The site on PatD, a heterocyst frequency control protein from Cyanophyceae, poses a problem of mixed chemistry. Its helices present small, nonpolar side chains among acidic and basic ones, so a binder has to cover greasy surface without leaving nearby charges stranded. The starting design, a 76-residue minibinder, faces this site with a beta sheet.

Target sequence: MLSTIFTLQRRLVELLNETTATEYILMQRFGETEATLPELESLDHVKERLRTSYNRLYRLLQQVTESQPAATADTLNLLYRTIEDGEAIVDASAASIQEIKMDWNLL

Starting design: DDPRVIKMTKDGIDFTFYVFAVKYGLEVYAVAEDKNGNKYYKVLEVRFDDDDMIYSDDQYEEAVNAVADAIIKKAQ

Here is the predicted structure of the unmutated complex.
Amino acid sequence: MLSTIFTLQRRLVELLNETTATEYILMQRFGETEATLPELESLDHVKERLRTSYNRLYRLLQQVTESQPAATADTLNLLYRTIEDGEAIVDASAASIQEIKMDWNLL
Amino acid sequence: DDPRVIKMTKDGIDFTFYVFAVKYGLEVYAVAEDKNGNKYYKVLEVRFDDDDMIYSDDQYEEAVNAVADAIIKKAQ
């Protein structure tokens, strides 16, 4: 469980950095235009989802490790769902960022 | 800030959608797998005129079908 959480958090941070870098390069090379604005807004929303997933994993892990005599079933269930949702969000976001990079010749 | 999770099968592809209500639309994260084990992913924002972030079930259905159709077209 700990290894899975840390692996997912690493993926989230790496992808958050890639999302931010893609946003920066897109703005630097093309600016905010009617053509780029949908992509920039999408990257902003993806950034928020990655950040939220990371922060929730951090909070839930803290709750689990600080709970005595054990974490509640509700907390563990929320943690498992957060892991599953986070993995899906990372996979879909990574593909979306690659598509943006391809469409705008940023690769 | 929890997504609505929607599952469907269309044209032999199994989809799971994670749908977030945002200002002026639905943000859809899609994970899909076909019968051969090929995986597909997409993020798409489906825009609506509403700015109160409250969307009907028909709007959710419209959004996930748009994303499903986009993935099916790409898989062909």

Every structure and binding outcome here comes from computation rather than experiment. Each candidate is built on and compared with the template, the best design up to that point. All edits are in the binder.

## Candidate 1

Does p.Glu27Leu/p.Tyr29Met/p.Tyr41Phe gain or lose predicted affinity relative to the template?

Result: It loses a great deal, and no reliable complex emerges. In the template, binder Glu27 pairs with target Arg49, Tyr29 rests on target Val46, Arg49, Ile89 and Ala92, and Tyr41 covers target Asp91, Ala92 and Ala95. The edits remove a charge and both hydroxyls, which may suit this partly polar surface poorly.

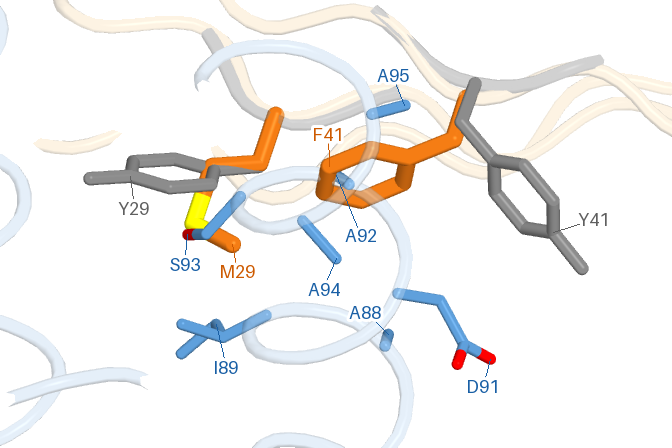
Close-up of p.Tyr29Met/p.Tyr41Phe overlaid on the template's pose near target Ile89, Ala92 and Ala95, with old side chains gray, new ones orange and target residues blue. Here and below, any dashes link polar atoms that lie close in one sampled model; only those that persist from model to model count as bonds in the text.

## Candidate 2

Does p.Asp2Ala/p.Val22Met/p.Arg47Leu do anything to predicted binding?

Result: Yes, it weakens it greatly, leaving the placement uncertain. Binder Asp2, in a loop, and Arg47, on strand 4, form salt bridges to target Arg56 and Glu41, which neither replacement can do. Methionine may also crowd target His45, where binder Val22 sits.

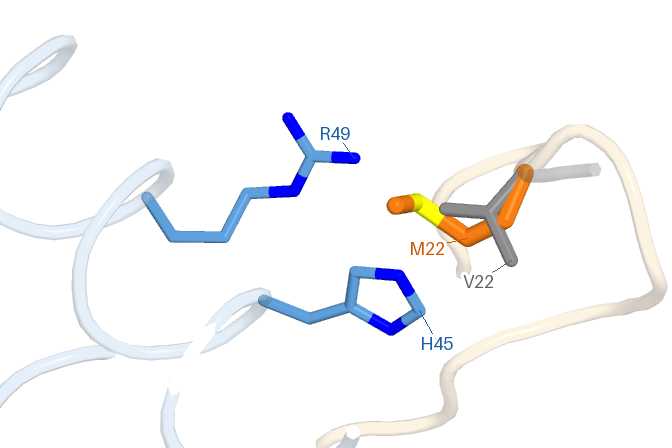
p.Val22Met overlaid on the template's pose beside target His45 and Arg49.

## Candidate 3

Should we expect p.Glu45Lys/p.Ala66Lys/p.Ala70Ile to boost binding?

Result: Yes, a boost is predicted, and this becomes the template. Binder Glu45 on strand 4 only grazes target His45, whereas Lys45 forms a salt bridge with target Glu41. Binder Tyr18 also reaches target Ile89, and Glu27 gains a hydrogen bond to target His45. Replacing an acid with a base near an acidic residue is a plausible cause, but the helix edits at 66 and 70, though without steady target contact, may contribute.

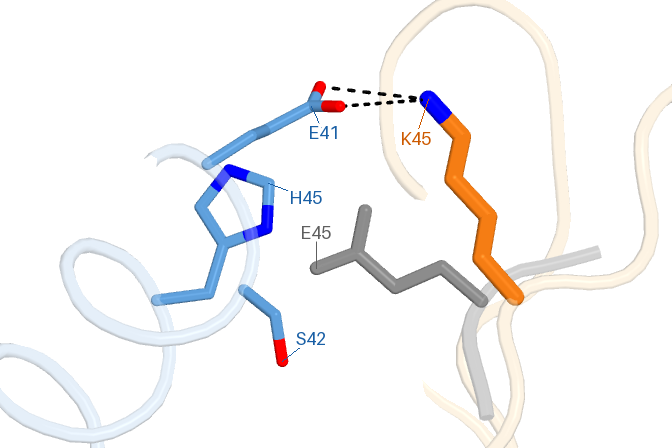
p.Glu45Lys with target Glu41, Ser42 and His45.

## Candidate 4

Is p.Tyr29Leu/p.Lys42Phe/p.Lys45Phe predicted to gain or lose affinity?

Result: It loses heavily, with no dependable pose. Phenylalanine cannot replace the salt bridges from binder Lys42 and Lys45 to target Glu99 and Glu41. Leucine lacks both the ring of binder Tyr29 and the hydroxyl that can hydrogen-bond to target Arg49.

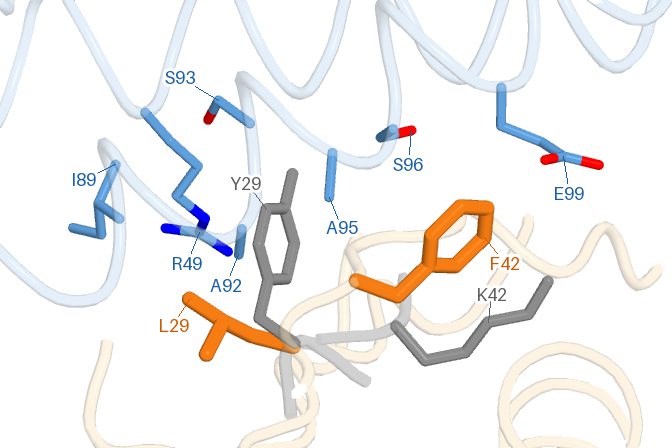
p.Tyr29Leu/p.Lys42Phe with target Arg49, Ile89, Ala92 and Glu99.

## Candidate 5

Does p.Glu27Asp/p.Tyr29Phe/p.Lys45Arg affect modelled binding at all?

Result: Yes, it weakens it sharply. The shorter binder Asp27 loses target Arg49 and only brushes His45. Binder Phe29 gives up target Val46 and the hydrogen bond to Arg49. Binder Arg45 turns to target His45, leaving Glu41 to the binder's Arg47, while binder Tyr18 and Val22 lose some packing. Every charge is preserved, so reach and hydrogen bonding probably matter too.

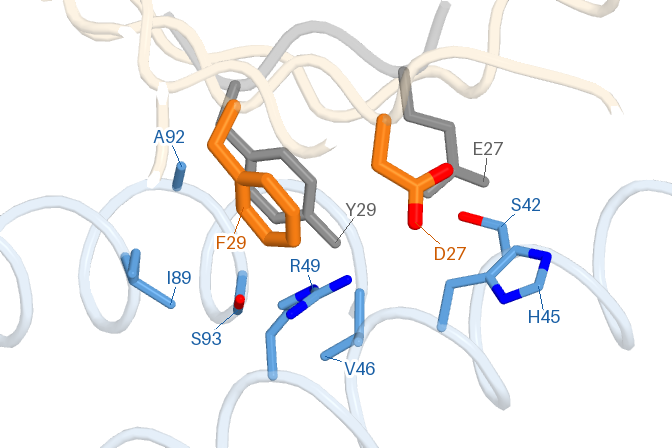
p.Tyr29Phe/p.Glu27Asp with target His45, Val46, Arg49 and Ile89.

## Candidate 6

Is a boost in binding likely from p.Phe20Leu/p.Tyr41His/p.Lys42Glu?

Result: No, expect a steep decline, and the model finds no convincing fit. Binder Phe20 on strand 2 lies against target Arg49 and Ile89, and both it and Tyr41 get smaller. The charge reversal at binder position 42 may also turn attraction to target Glu99 into repulsion.

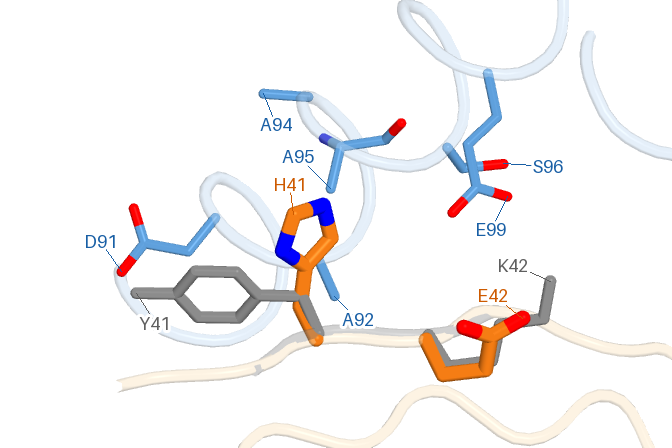
p.Tyr41His/p.Lys42Glu overlaid on the template's pose near target Asp91, Ala92, Ala95 and Glu99.

## Candidate 7

Does predicted affinity rise or fall with p.Asp2Tyr/p.Phe20Trp/p.Tyr29His?

Result: It falls a long way, and the pose is unresolved. Binder position 2 loses the charge that pairs with target Arg56. Binder Phe20 and Tyr29 share target Arg49 and Ile89, so enlarging one ring while making the other smaller and more polar could spoil their joint fit.

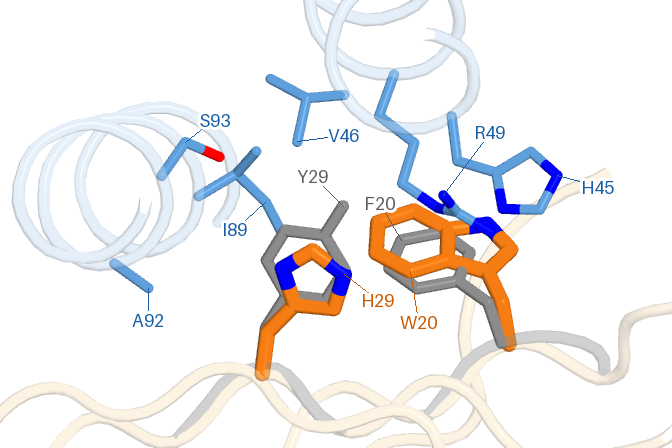
p.Tyr29His/p.Phe20Trp overlaid on the template's pose near target Val46, Arg49, Ile89 and Ala92.

## Candidate 8

Does p.Asp2Glu/p.Val22Trp/p.Glu27Asp make any difference to computed binding?

Result: Yes, it is much weaker, with no trustworthy arrangement. The binder's acids keep their charge but change their reach toward target Arg56 and Arg49. Tryptophan also adds considerable bulk where binder Val22 and Glu27 both meet target His45, so crowding is possible.

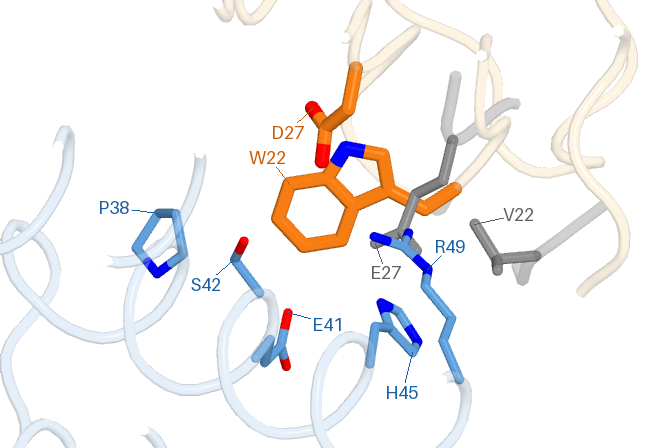
p.Val22Trp/p.Glu27Asp with target Glu41, His45 and Arg49.

## Candidate 9

Should we expect tighter binding from p.Asp2Val/p.Glu27Ala/p.Val31Ala?

Result: No, a large decline is predicted. None of the new side chains holds a steady contact, so their positions let go of target Arg56, His45, Arg49 and Ala88. Binder Asp1 picks up target Arg49, and binder Arg47 replaces Lys45 at target Glu41, but these substitute pairings apparently fail to compensate.

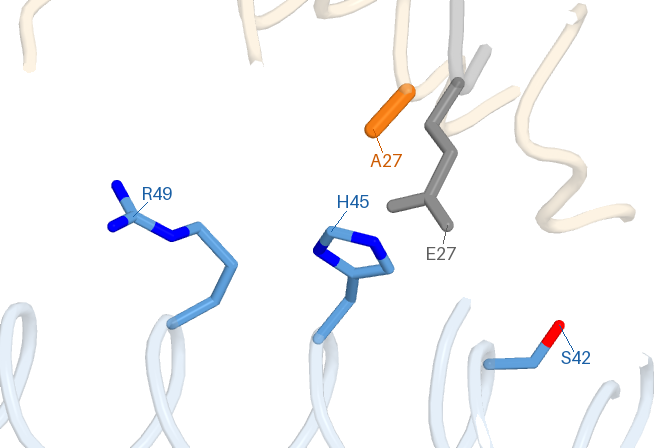
p.Glu27Ala with target Ser42, His45 and Arg49.

## Candidate 10

Does p.Tyr18Lys/p.Val31Leu/p.Val43Asn gain or lose affinity in the model?

Result: It loses badly and has no well-defined pose. Binder Tyr18 hydrogen-bonds to target Asp85 and covers Ala88 and Ile89. Lysine could pair with that acid but offers no flat face. Binder Val31 meets target Ala88, and Val43 meets target Ala92 and Ser96. Both replacements lack valine's beta branching, which generally favors strands.

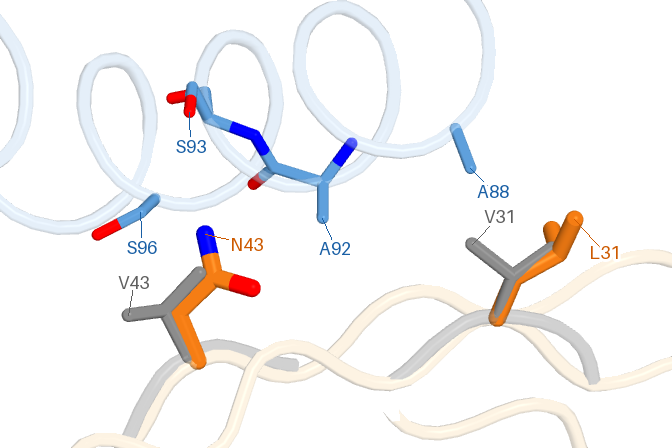
p.Val43Asn/p.Val31Leu overlaid on the template's pose near target Ala88, Ala92 and Ser96.

## Candidate 11

Does p.Phe20Gln/p.Val31Ile/p.Val43Leu change predicted binding?

Result: Yes, it weakens it severely, and the docking is uncertain. Glutamine puts a polar amide where binder Phe20 covers target Ile89. The other edits enlarge the valines facing target Ala88 and Ala92, which might hold the sheet away from the helix.

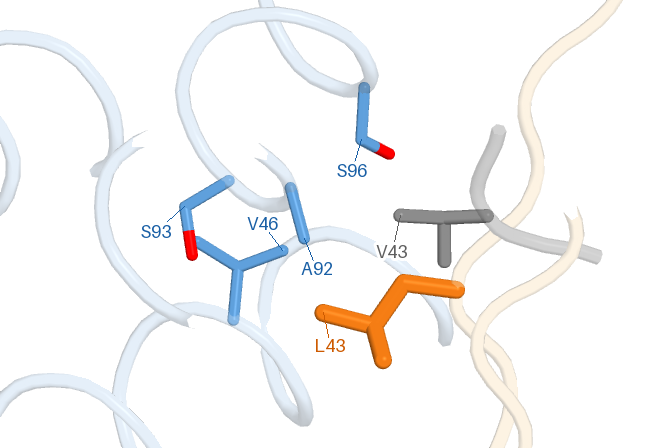
p.Val43Leu with target Val46, Ala92, Ser93 and Ser96.

## Candidate 12

Can we expect p.Phe20Ile/p.Glu27Phe/p.Lys45Asp to improve binding?

Result: No, expect a major decline, with no credible complex. Binder Phe20 and Glu27 both engage target Arg49, and the edits take the ring from one and the charge from the other. Binder Asp45 also brings an acid back near target Glu41, where repulsion is plausible.

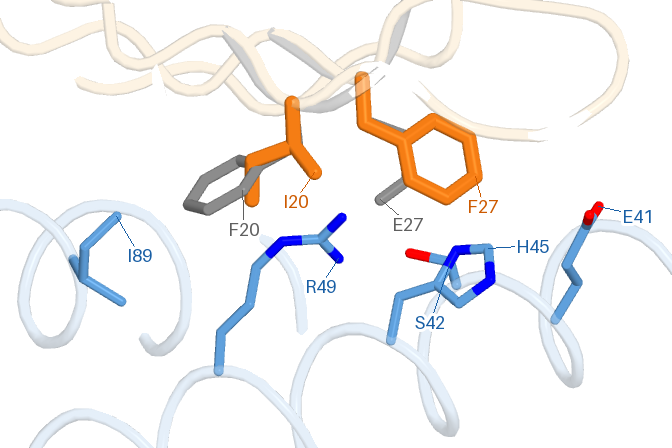
p.Glu27Phe/p.Phe20Ile overlaid on the template's pose near target His45, Arg49 and Ile89.

## Candidate 13

Is affinity predicted to go up or down with p.Tyr24Gly/p.Lys39Pro/p.Met53Gly?

Result: It goes up, and this becomes the template. Binder positions 24 and 53 lie in loops and 39 on strand 4, and none touches the target steadily before or after. The contacts therefore do not explain the gain. Glycine's freedom in turns and proline's rigidity might help the fold, but that is conjecture.

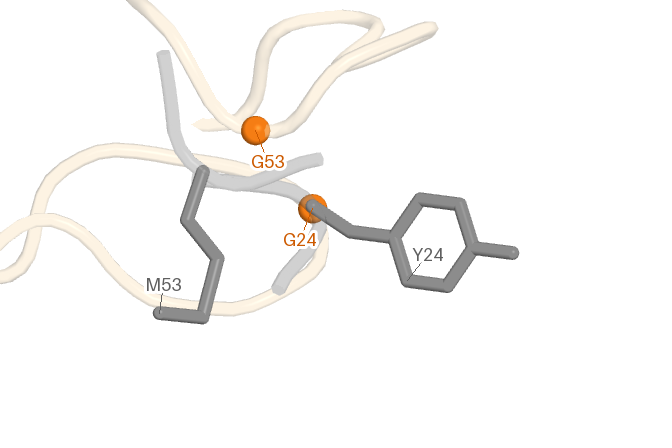
p.Tyr24Gly/p.Met53Gly, with no target residue close enough to draw.

## Candidate 14

Does p.Phe20Tyr/p.Ala21Pro/p.Glu27Gln do anything to modelled binding?

Result: Yes, it weakens it. Binder Tyr20 still lies on target Arg49 and Ile89. Neutral Gln27 stays against target His45 but loses its hydrogen bond there and its salt bridge to Arg49. Binder Tyr18 and Tyr29 also lose their hydrogen bonds, while Asp1 and Arg47 pick up target Arg49 and Glu41. The thinner network around the sheet may be responsible, though Pro21, without steady target contact, could also disturb strand 2.

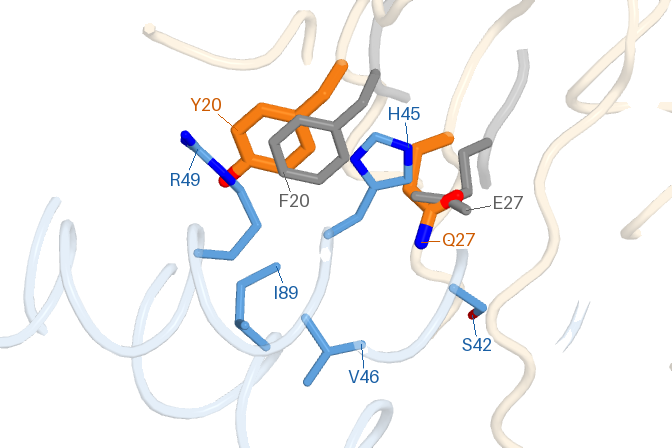
p.Glu27Gln/p.Phe20Tyr with target His45, Arg49 and Ile89.

## Candidate 15

Should p.Val5Ile/p.Val22Leu/p.Tyr29Phe be expected to boost binding?

Result: No, a large drop is predicted. Binder Ile5 just reaches target Asp85, Leu22 stays on target His45, and Phe29 keeps the tyrosine's packing partners. Yet the hydrogen bond from position 29 to target Arg49 disappears, as do the salt bridges of binder Glu27 and Lys45. The tyrosine hydroxyl may help position that arginine, although no candidate tests it alone.

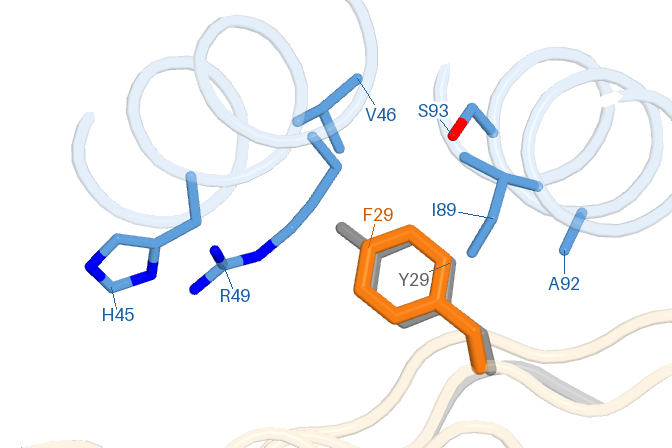
p.Tyr29Phe with target Val46, Arg49, Ile89 and Ala92.

## Candidate 16

Does p.Val22Asn/p.Glu27Asn/p.Val31Ser gain or lose computed affinity?

Result: It loses by a wide margin. Binder Asn22 hydrogen-bonds to target His45 and Asn27 rests against it, but position 27 no longer pairs with target Arg49, and Ser31 leaves target Ala88. Binder Tyr29 shifts its hydrogen bond from target Arg49 to His45, and binder Lys45 releases target Glu41. New contacts to the histidine, and from binder Asp1 to the arginine's backbone, seem a poor exchange.

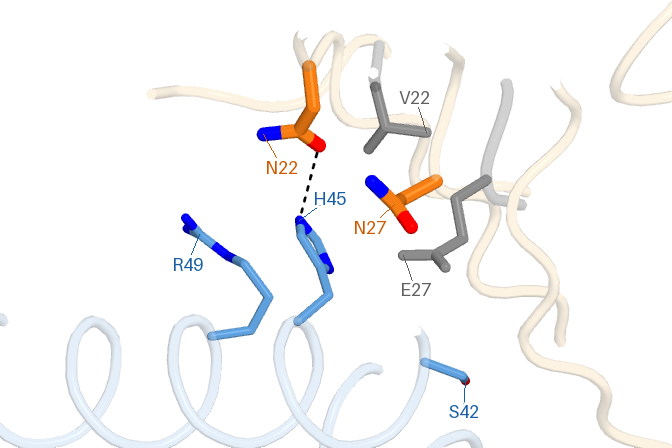
p.Glu27Asn/p.Val22Asn with target Ser42, His45 and Arg49.

## Candidate 17

Does p.Asp2Glu/p.Glu27Ser/p.Tyr41His have any predicted effect on binding?

Result: Yes, it weakens it drastically, and no pose stands out. Binder Glu2 could in principle still pair with target Arg56, but Ser27 has neither the charge nor the length for target Arg49. Histidine probably covers target Ala92 and Ala95 less well than binder Tyr41.

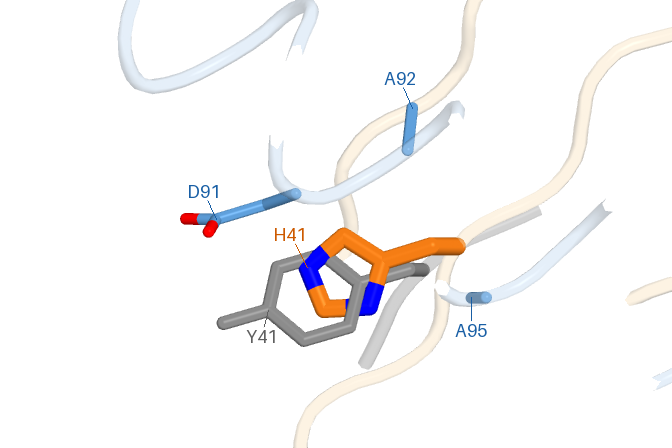
p.Tyr41His with target Asp91, Ala92 and Ala95.

## Candidate 18

Should we expect stronger binding from p.Asp2Gln/p.Tyr18Asp/p.Ala30Leu?

Result: No, expect far weaker binding, with the placement in doubt. Binder Gln2 cannot form a salt bridge with target Arg56, and Asp18 swaps a ring for an acid beside target Asp85, inviting repulsion. Binder Ala30 only skims target Ala92, so the leucine's role is unclear.

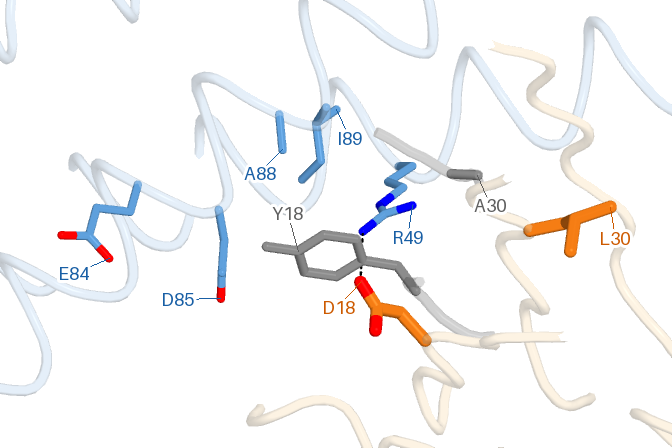
p.Tyr18Asp/p.Ala30Leu with target Glu84, Asp85, Ala88 and Ile89.

## What this target wants

The best design is candidate 13, carrying p.Tyr24Gly/p.Lys39Pro/p.Glu45Lys/p.Met53Gly/p.Ala66Lys/p.Ala70Ile. It is predicted to bind far better than the start, with a confidently modelled interface.

Final design: DDPRVIKMTKDGIDFTFYVFAVKGGLEVYAVAEDKNGNPYYKVLKVRFDDDDGIYSDDQYEEAVNKVADIIIKKAQ

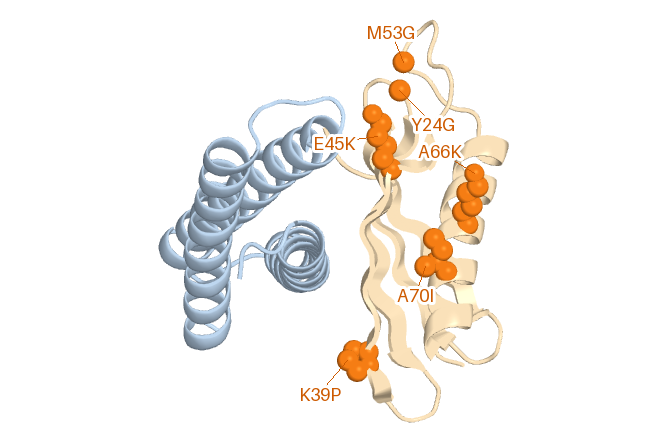
The whole final complex, with the target pale blue, the binder pale orange and side chains that differ from the start as orange spheres.

The predictions favor an aromatic center with compact valines around it. Binder Tyr18, Phe20, Tyr29 and Tyr41 cover the target surface around Val46, Ala88, Ile89, Ala92 and Ala95, with Tyr18 and Tyr29 also hydrogen-bonding to target Asp85 and Arg49. Binder Val22, Val31 and Val43 fit against target His45, Ala88 and Ala92, respectively.

Around this center, they favor complementary charges of suitable length: binder Glu27 for target Arg49 and His45, binder Asp2 for target Arg56, and binder Lys42 and Lys45 for target Glu99 and Glu41. Because edits always come in groups, each of these preferences is an inference.

The predictions argue against neutralizing or shortening binder Glu27, replacing Tyr29, resizing the contact valines, or adding acids opposite the target's acids. They favor preserving the existing contact face, adding a basic partner near target Glu41, and exploring positions away from the interface.